Engineer: The target is a nickel-binding protein from Paraburkholderia, possibly just one domain: MSYVVVERSFPTPQSDADLSVVEDRLAACSDLHGIVWKRSVVSIDRMHMICEYEAPDAETVRKVQREGSSVFDHIWSGDVIES

The starting antibody Fv is: VH: QVQLQESGPGLVKPSETLSLTCTVSGGPVLSLGYLLGWIRQPPGKGLEWIGSILLSLRTVYNPSLKSRVTISVDTSKNQFSLKMNSMTAADTAVYYCARLLRRGIRRPGGSPDDNNSYWGQGTLVTVSS VL: QSALTQPPSVSGAPGQRVAISCTGSSAYIGRNNLLHWYQQLPRTAPKLLIYGSSNRPSGVPDRFSGSQSGTSASLVITGLQPEDEADYFCQSLRRSTSLSVFGTGTKVTVL

Structure prediction before any mutation:
């Protein structure tokens, strides 16, 4: 299991409904591939988003994001450092 | 503060359709971090989740009830509704609408009321000839 | 078999500690699910008591605490008060789909 980060940039500010649609579109496929959403951070201007997952690896996350036609800039694995 | 109120008939004949409406006040019916649900409780028994509708308008239903349940939302009236077909005596229960926490939200300086649930007072529906 | 099992009842004297278990399979309790606890006072609607296994909403006294380990979750009431006499339910919410199930419920009696 890896901790995987997805970086997203949007051409227009995203409403709460827009963000909810992105997550819901990915939900079933993520579940099938053992991907668990952990947290997201949305920029104040609503144009940038970081999504964090527990997953088998970054390639599994990339595959699911592409199959769901999701917008992303970068996908990478990392360690969590928290307070 | 967000408040919910159920409305609809208290008596339904066997085989007929139950139709309930929940009116939301003090905030928008659809909000990030929450889902809108229907839950029932037969007298003296536990809680049974019927189904929910999300901000994306996707619905999710209890698999044991899915074939006869429809949940919908009317944002212009700030309401959401339950339809349940083919009612039987086993469906007699108190029916609750609720705005349930789906995901925690943290905002700097956030309100004390963040991350909670909000329930209607419940309405008894009796299925009887 | 119920998906989330709780003891039917627990009791304690005022000031005592009681604990309520909620047990299920990894399909209902684990990293793929959020777990919430509700208090239902007699003839009232449920009230959220604990969310995400261990977090208290505003207004819930710190004598209520929750924890989760493996496929089991626990709600603990310390300093038991007469007003804590109620039914308590756990709820599992699938993180991905929002599919939900409530536990069988526990009646807490204050002696």
């Amino acid at each position: 299991m890896s901790y995987v980060v997805v970086e997203r940039s949007f051409p227009t500010p995203q409403s709460d409904a827009d963000l909810s649609v992105v997550e819901d579109r990915l939900a079933a496929c993520s579940d099938l591939h053992g991907i668990v959403w952990k947290r997201s951070v949305v920029s104040i201007d609503r144009m940038h988003m970081i999504c964090e997952y527990e997953a088998p690896d970054a390639e599994t996350v990339r595959k699911v994001q592409r199959e769901g036609s999701s917008v992303f800039d970068h996908i990478w694995s990392g360690d969590v450092i928290e307070s | 503060q967000v408040q919910l109120q159920e409305s609809g008939p208290g008596l339904v004949k066997p085989s007929e359709t139950l139709s309930l409406t929940c009116t939301v006040s003090g905030g928008p019916v659809l909000s990030l971090g929450y889902l809108l649900g229907w839950i029932r409780q037969p007298p003296g028994k536990g809680l049974e989740w019927i189904g929910s509708i999300l901000l994306s308008l996707r619905t999710v239903y209890n698999p044991s009830l899915k074939s006869r349940v429809t949940i919908s939302v009317d944002t212009s009236k700030n309401q959401f509704s339950l339809k349940m077909n083919s009612m039987t005596a086993a469906d007699t229960a108190v029916y609750y609408c609720a705005r349930l926490l789906r995901r925690g939200i943290r905002r700097p300086g956030g309100s004390p009321d963040d991350n909670n649930s909000y329930w209607g007072q419940g309405t008894l529906v009796t299925v009887s000839s | 078999q119920s998906a989330l099992t709780q003891p039917p009842s627990v009791s304690g004297a005022p000031g005592q500690r009681v604990a309520i278990s909620c047990t299920g399979s990894s399909a209902y309790i684990g990293r793929n699910n959020l777990l919430h606890w509700y208090q239902q006072l007699p003839r009232t609607a449920p009230k959220l008591l604990i969310y995400g296994s261990s977090n208290r909403p505003s207004g819930v006294p710190d004598r209520f605490s929750g924890s989760q380990s493996g496929t089991s979750a626990s709600l603990v009431i310390t300093g038991l008060q007469p007003e804590d006499e109620a039914d308590y339910f756990c709820q599992s919410l699938r993180r991905s789909t929002s599919l939900s199930v409530f536990g069988t419920g526990t009646k807490v009696t204050v002696l």

Where does it sit?

Analyst: Along an acidic helical stretch from Asp16 to Asp31, and against nearby strand residues including Val36, Trp37 and Glu54. H: and L: mark the antibody's heavy and light chains, each numbered sequentially; unprefixed residues are the target's. Every structure and outcome here is computed, with no assay behind it.

Engineer: The first trial pairs L:R95L with L:S96K in CDR-L3. L:Arg95 lies near the like-charged Lys38, while L:Ser96 packs against Ala27 and Asp31 and hydrogen-bonds to the latter. What happens?

Analyst: Computed binding goes down. The leucine grazes Val36, and the lysine meets Ala28 and Asp31 without the hydrogen bond. That loss may outweigh any relief from repulsion.

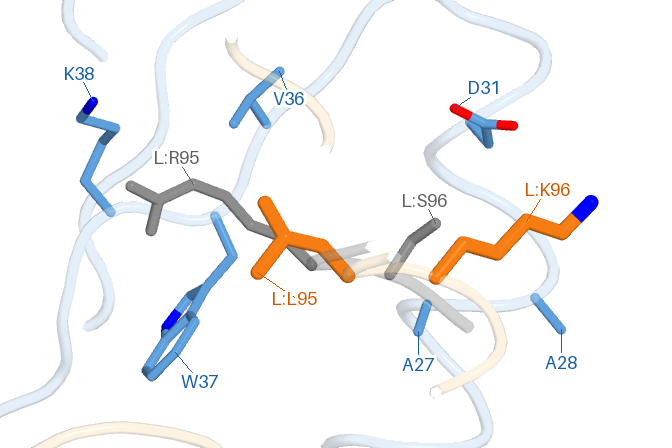
L:R95L and L:S96K near Asp31, Val36 and Lys38, with old side chains gray, new ones orange and target residues blue. These views use one predicted model apiece and draw its polar contacts as dashes; the text goes by what most predictions agree on, which may be fewer bonds.

Engineer: What about H:L32F with H:R103Y? H:Leu32 in CDR-H1 rests on Asp16, and H:Arg103 in CDR-H3 on Trp37.

Analyst: The pair is predicted to be tolerated, with no real gain, so the start remains the incumbent. Both rings preserve the packing, and the phenylalanine also reaches Ser20.

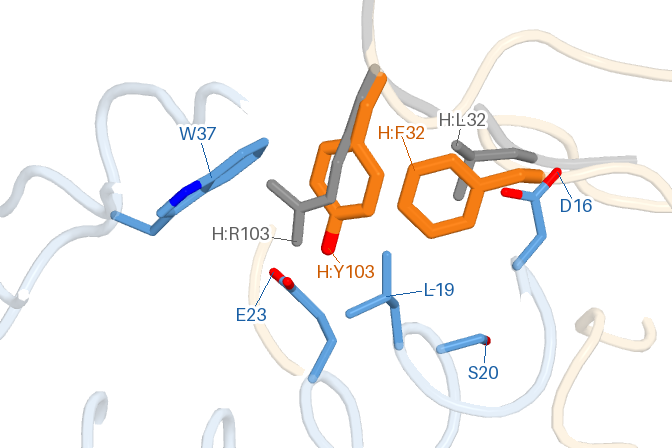
H:L32F and H:R103Y near Asp16, Ser20 and Trp37.

Engineer: H:R58W and L:R94Q replace arginines salt-bridged to Asp24 and Asp31, respectively. The result?

Analyst: The modelled interface deteriorates. Tryptophan only brushes Arg25, and glutamine hardly reaches Asp31. Neutral side chains probably cannot replace the charge pairing with this helix.

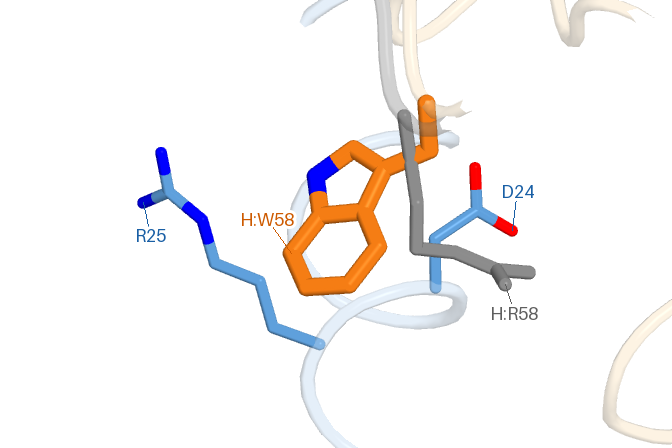
H:R58W beside Asp24 and Arg25.

Engineer: And H:L32G alone, removing the side chain that lies on Asp16?

Analyst: It is predicted to be severely damaging. No reliable pose emerges, suggesting that the leucine's bulk supports the interface or its own loop.

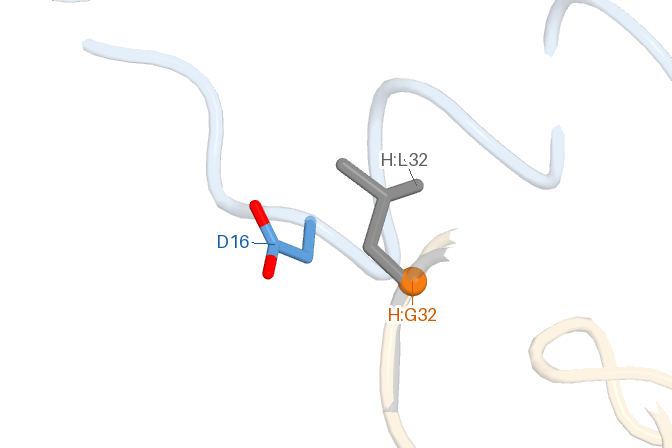
H:L32G near Asp16, overlaid on the earlier pose.

Engineer: Take H:L54G with H:R103Y. H:Leu54 in CDR-H2 skims Asp24, and H:Arg103 packs against Trp37.

Analyst: Computed binding goes up, making this the incumbent. Glycine has no lasting contact, while tyrosine keeps Trp37 and adds packing and a hydrogen bond with Glu23. That plausibly helps, but the same tyrosine brought no gain alongside H:L32F, so it cannot take sole credit.

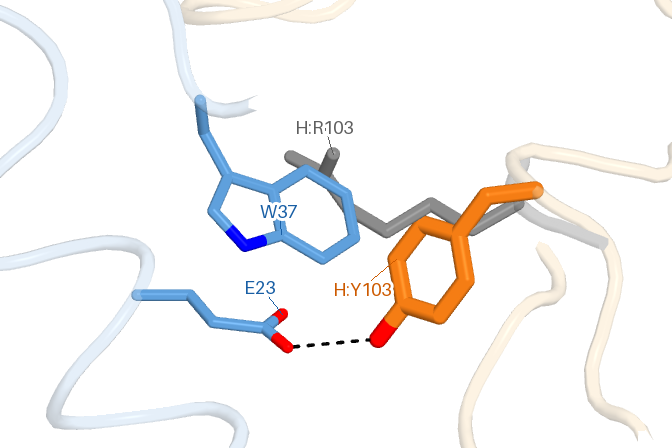
H:R103Y with Glu23 and Trp37.

Engineer: How does H:L32E fare, at the leucine touching Asp16?

Analyst: The modelled interface deteriorates sharply, and the antibody has no dependable placement. A carboxylate would plausibly be repelled by Asp16 and Glu23, besides giving up nonpolar packing.

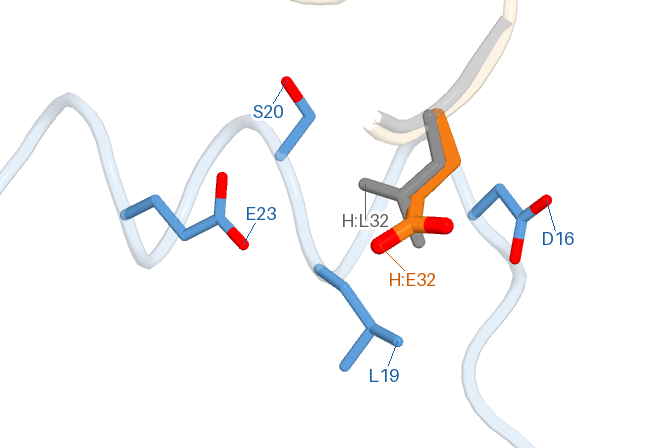
H:L32E overlaid on the earlier pose, near Asp16 and Glu23.

Engineer: Consider H:R107H with L:S96I. H:Arg107 in CDR-H3 sits near the like-charged Arg46, and L:Ser96 hydrogen-bonds to Asp31.

Analyst: Computed binding falls steeply, with no trustworthy pose to inspect. Isoleucine cannot supply the serine's hydroxyl, but either mutation could be responsible.

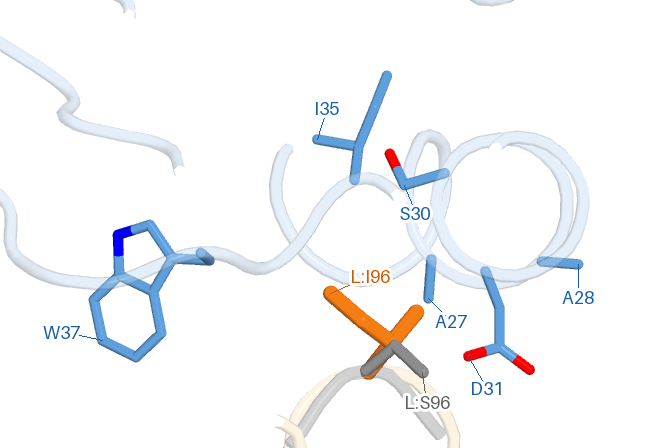
L:S96I overlaid on the earlier pose, near Ala27 and Asp31.

Engineer: What of H:L55F and H:S56M in CDR-H2? H:Leu55 covers Asp16, Ala17 and Ser20. H:Ser56 packs against Ser20 and Val21, hydrogen-bonds to Asp24 and has a backbone hydrogen bond with Ser20.

Analyst: They are predicted to weaken binding greatly, and the pose becomes uncertain. Larger side chains may not fit where this loop hugs the helix.

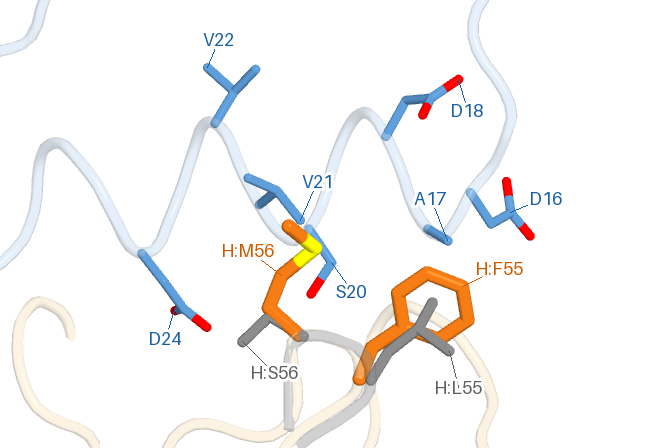
H:L55F and H:S56M overlaid on the earlier pose, near Ala17, Ser20 and Asp24.

Engineer: H:L32H puts an imidazole where leucine meets Asp16. What follows?

Analyst: A large drop in computed binding, without a credible pose. Since phenylalanine was tolerated in its pairing, polarity seems a likelier problem than the ring.

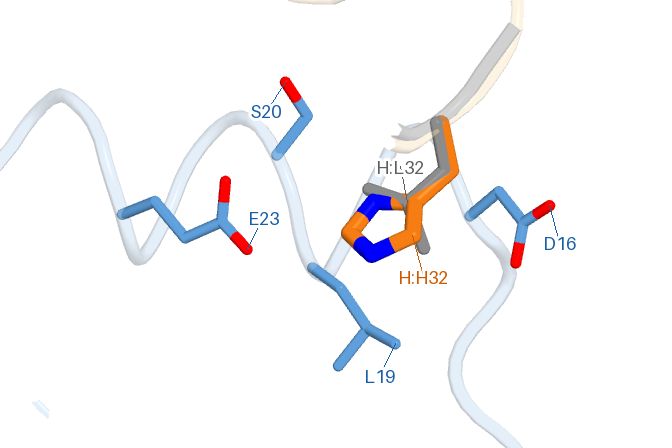
H:L32H overlaid on the earlier pose, near Asp16 and Ser20.

Engineer: And H:L55I with H:R102S? H:Leu55 lies on Asp16, Ala17 and Ser20, while H:Arg102 in CDR-H3 salt-bridges to Asp24.

Analyst: The combination is predicted to be highly damaging, leaving the placement unresolved. Serine forfeits the charge, and isoleucine's branching may fit poorly; their effects cannot be separated.

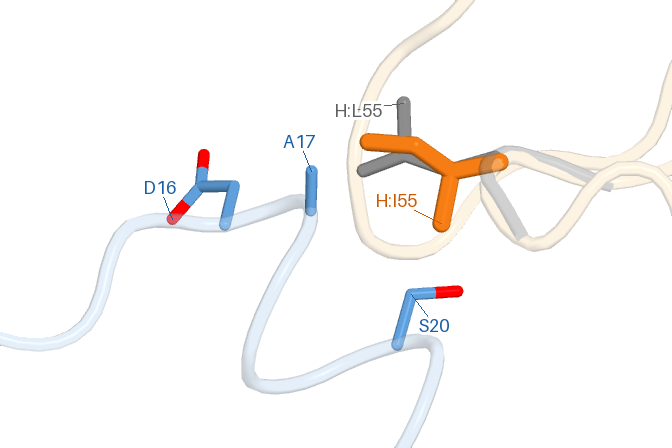
H:L55I overlaid on the earlier pose, near Asp16, Ala17 and Ser20.

Engineer: This trial combines H:L55S, L:R94H and L:S96I. The old residues provide packing around Ala17, a salt bridge to Asp31 and a hydrogen bond to Asp31, respectively.

Analyst: Computed binding goes far down. H:Ser55 and L:His94 scarcely touch the helix, and L:Ile96 packs against Ala27, Ser30 and Asp31 without hydrogen bonding. The backbone bond from H:Ser56 to Ser20 and the H:Tyr103 bond to Glu23 also vanish. Extra contacts by H:Leu32 apparently cannot compensate.

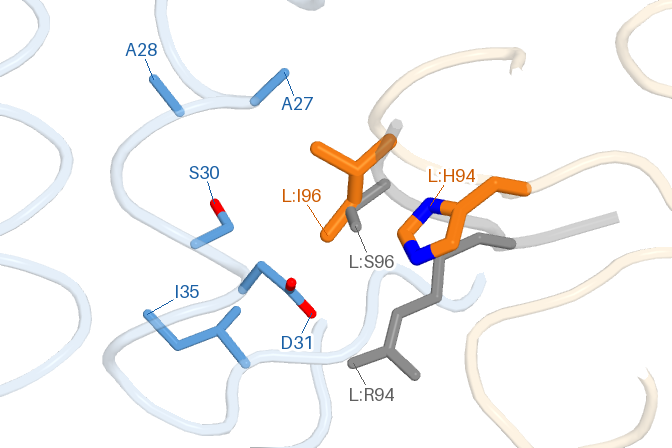
L:R94H and L:S96I near Ala27, Ser30 and Asp31.

Engineer: What about L:N32Q with L:N55K? L:Asn32 in CDR-L1 grazes Val36, and L:Asn55 in CDR-L2 has no regular target contact.

Analyst: The modelled interface improves, and both mutations enter the incumbent. The longer glutamine packs against Asp31, and L:Arg95 now rests on Val36. The lysine makes no stable contact, though its charge might suit an acidic target.

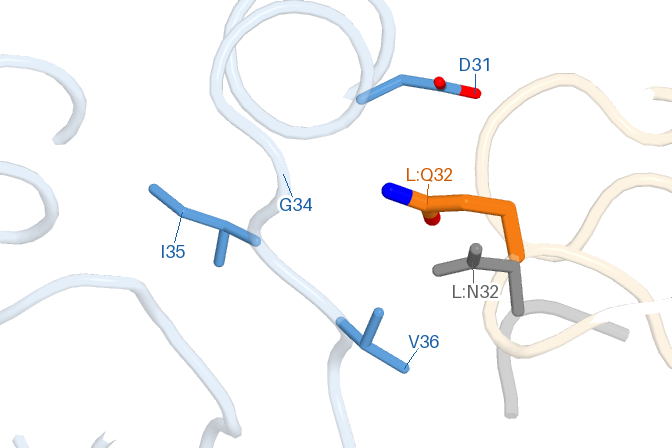
L:N32Q near Asp31 and Val36.

Engineer: Suppose H:L35Y accompanies the reversions H:Y103R and L:Q32N. H:Leu35 is off the interface, H:Tyr103 engages Glu23 and Trp37, and L:Gln32 meets Asp31.

Analyst: That is predicted to weaken binding. Arginine retains the packing and even salt-bridges to Glu23, but asparagine only brushes Asp31 and Val36, and H:Ser56 loses its backbone bond. H:Tyr35 stays out of contact. An added salt bridge evidently guarantees no net gain.

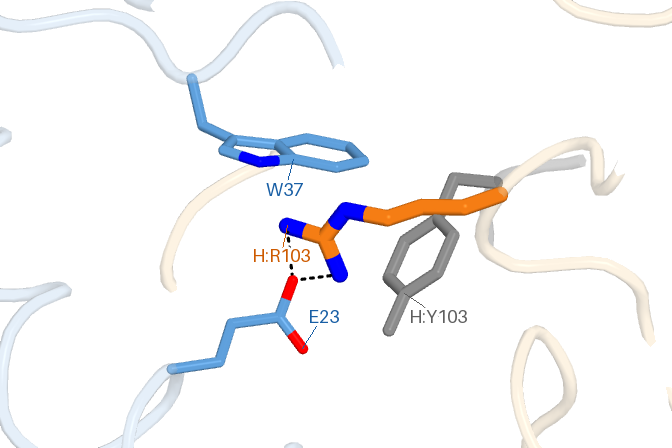
H:Y103R with Glu23 and Trp37.

Engineer: And H:L32K with L:R94Y? H:Leu32 now touches Asp16 and Ser20, and L:Arg94 pairs with Asp31.

Analyst: Computed binding goes down. Lysine keeps Asp16, hydrogen-bonds to Ser20 and salt-bridges to Glu23, but tyrosine loses hold of Asp31. The H:Ser56 backbone bond and L:Arg95 packing also go. These losses may outweigh the new bonds, so lysine's own effect is unclear.

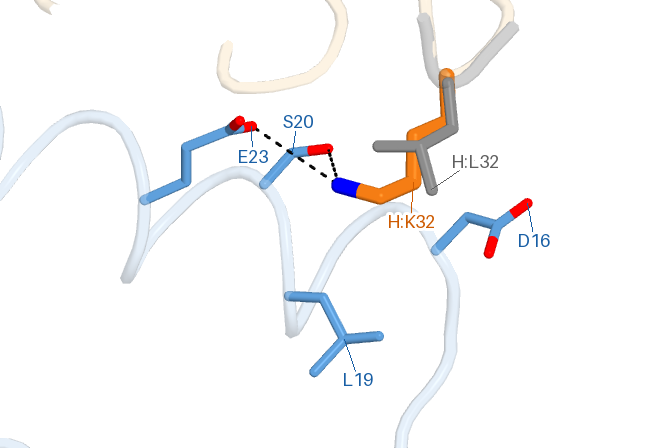
H:L32K near Asp16, Ser20 and Glu23.

Engineer: L:L34Y changes a CDR-L1 leucine with no consistent target contact. Does it matter?

Analyst: It is predicted to be advantageous and joins the incumbent. The tyrosine only just reaches Trp37. It may fill space or steady neighboring loops, but so light a contact explains little.

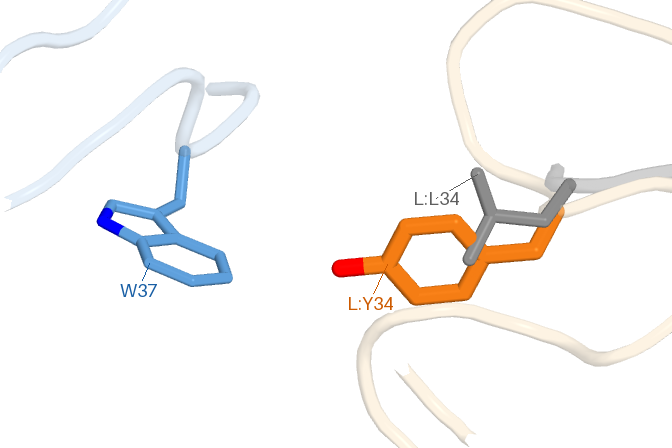
L:L34Y beside Trp37.

Engineer: What happens with H:Y34H and H:L36S in CDR-H1, plus L:S53N in CDR-L2? None of the old residues holds a target contact.

Analyst: They are predicted to strengthen binding, and all three are kept. The new residues also stay off the target, but H:Arg107 gains a salt bridge to Asp16. An indirect adjustment of CDR-H3 is possible.

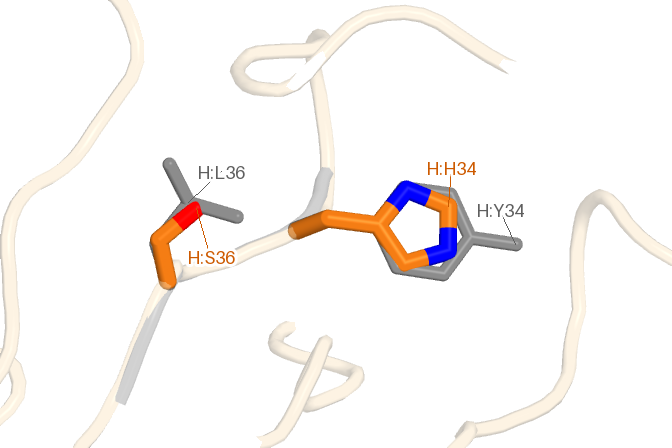
H:Y34H and H:L36S, with no target residue close enough to draw.

Engineer: How about H:R58K with H:Y103D? H:Arg58 packs and salt-bridges with Asp24; H:Tyr103 hydrogen-bonds to Glu23 and packs against it and Trp37.

Analyst: The modelled interface deteriorates badly. Lysine touches Asp24 without the salt bridge, and aspartate barely reaches Trp37. H:Ile105 picks up Trp37, but H:Arg107 loses Asp16. Shorter reach and an acid near Glu23 probably both hurt.

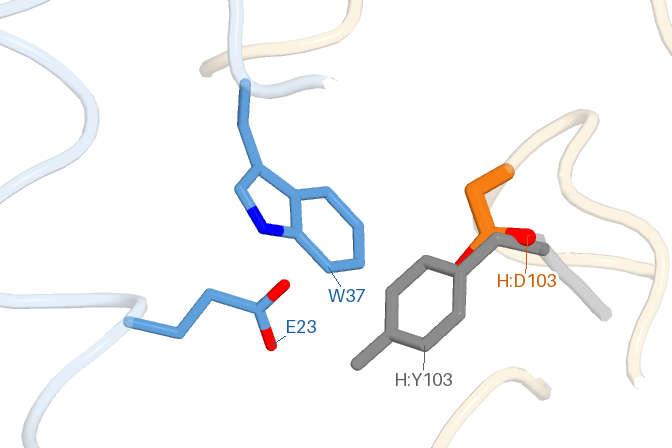
H:Y103D with Glu23 and Trp37.

Engineer: Which design is best overall?

Analyst: The incumbent carrying H:Y34H, H:L36S, H:L54G, H:R103Y, L:N32Q, L:L34Y, L:S53N and L:N55K. Its predicted binding is far above the start's, with a confidently modelled interface: VH: QVQLQESGPGLVKPSETLSLTCTVSGGPVLSLGHLSGWIRQPPGKGLEWIGSIGLSLRTVYNPSLKSRVTISVDTSKNQFSLKMNSMTAADTAVYYCARLLRYGIRRPGGSPDDNNSYWGQGTLVTVSS VL: QSALTQPPSVSGAPGQRVAISCTGSSAYIGRQNYLHWYQQLPRTAPKLLIYGNSKRPSGVPDRFSGSQSGTSASLVITGLQPEDEADYFCQSLRRSTSLSVFGTGTKVTVL

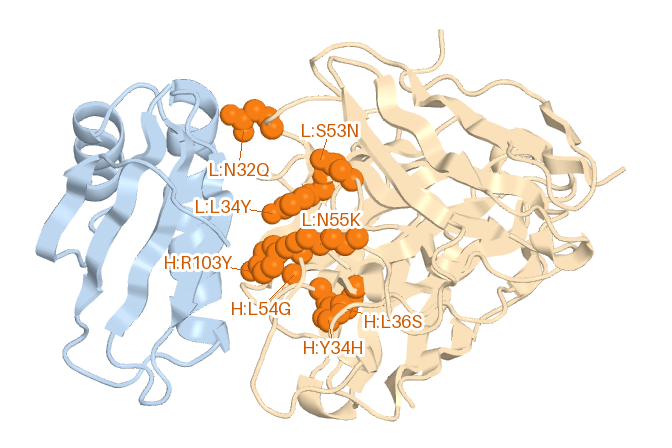
The final complex, with the target pale blue, the binder pale orange and changed side chains as orange spheres.

Engineer: So what does this target want?

Analyst: The predictions favor arginines facing its acids: H:Arg58 at Asp24, H:Arg102 now at Glu23, H:Arg107 at Asp16, L:Arg94 at Asp31 and L:Arg31, never varied, at Glu54. Against the helix they favor nonpolar bulk at H:32, leucine at H:55, and small hydrogen-bonding serines at H:56 and L:96. Near Trp37 they favor tyrosines at H:103 and L:34, with glutamine at L:32 reaching Asp31. Much of this rests on combined mutations, and gains also come from positions with little direct contact.

They disfavor glycine, glutamate or histidine at H:32, and combinations that enlarge the serines, give up salt bridges or put an acid at H:103. Even H:Arg107 and L:Arg95, despite nearby like charges, seem worth keeping, since both end up making useful contacts.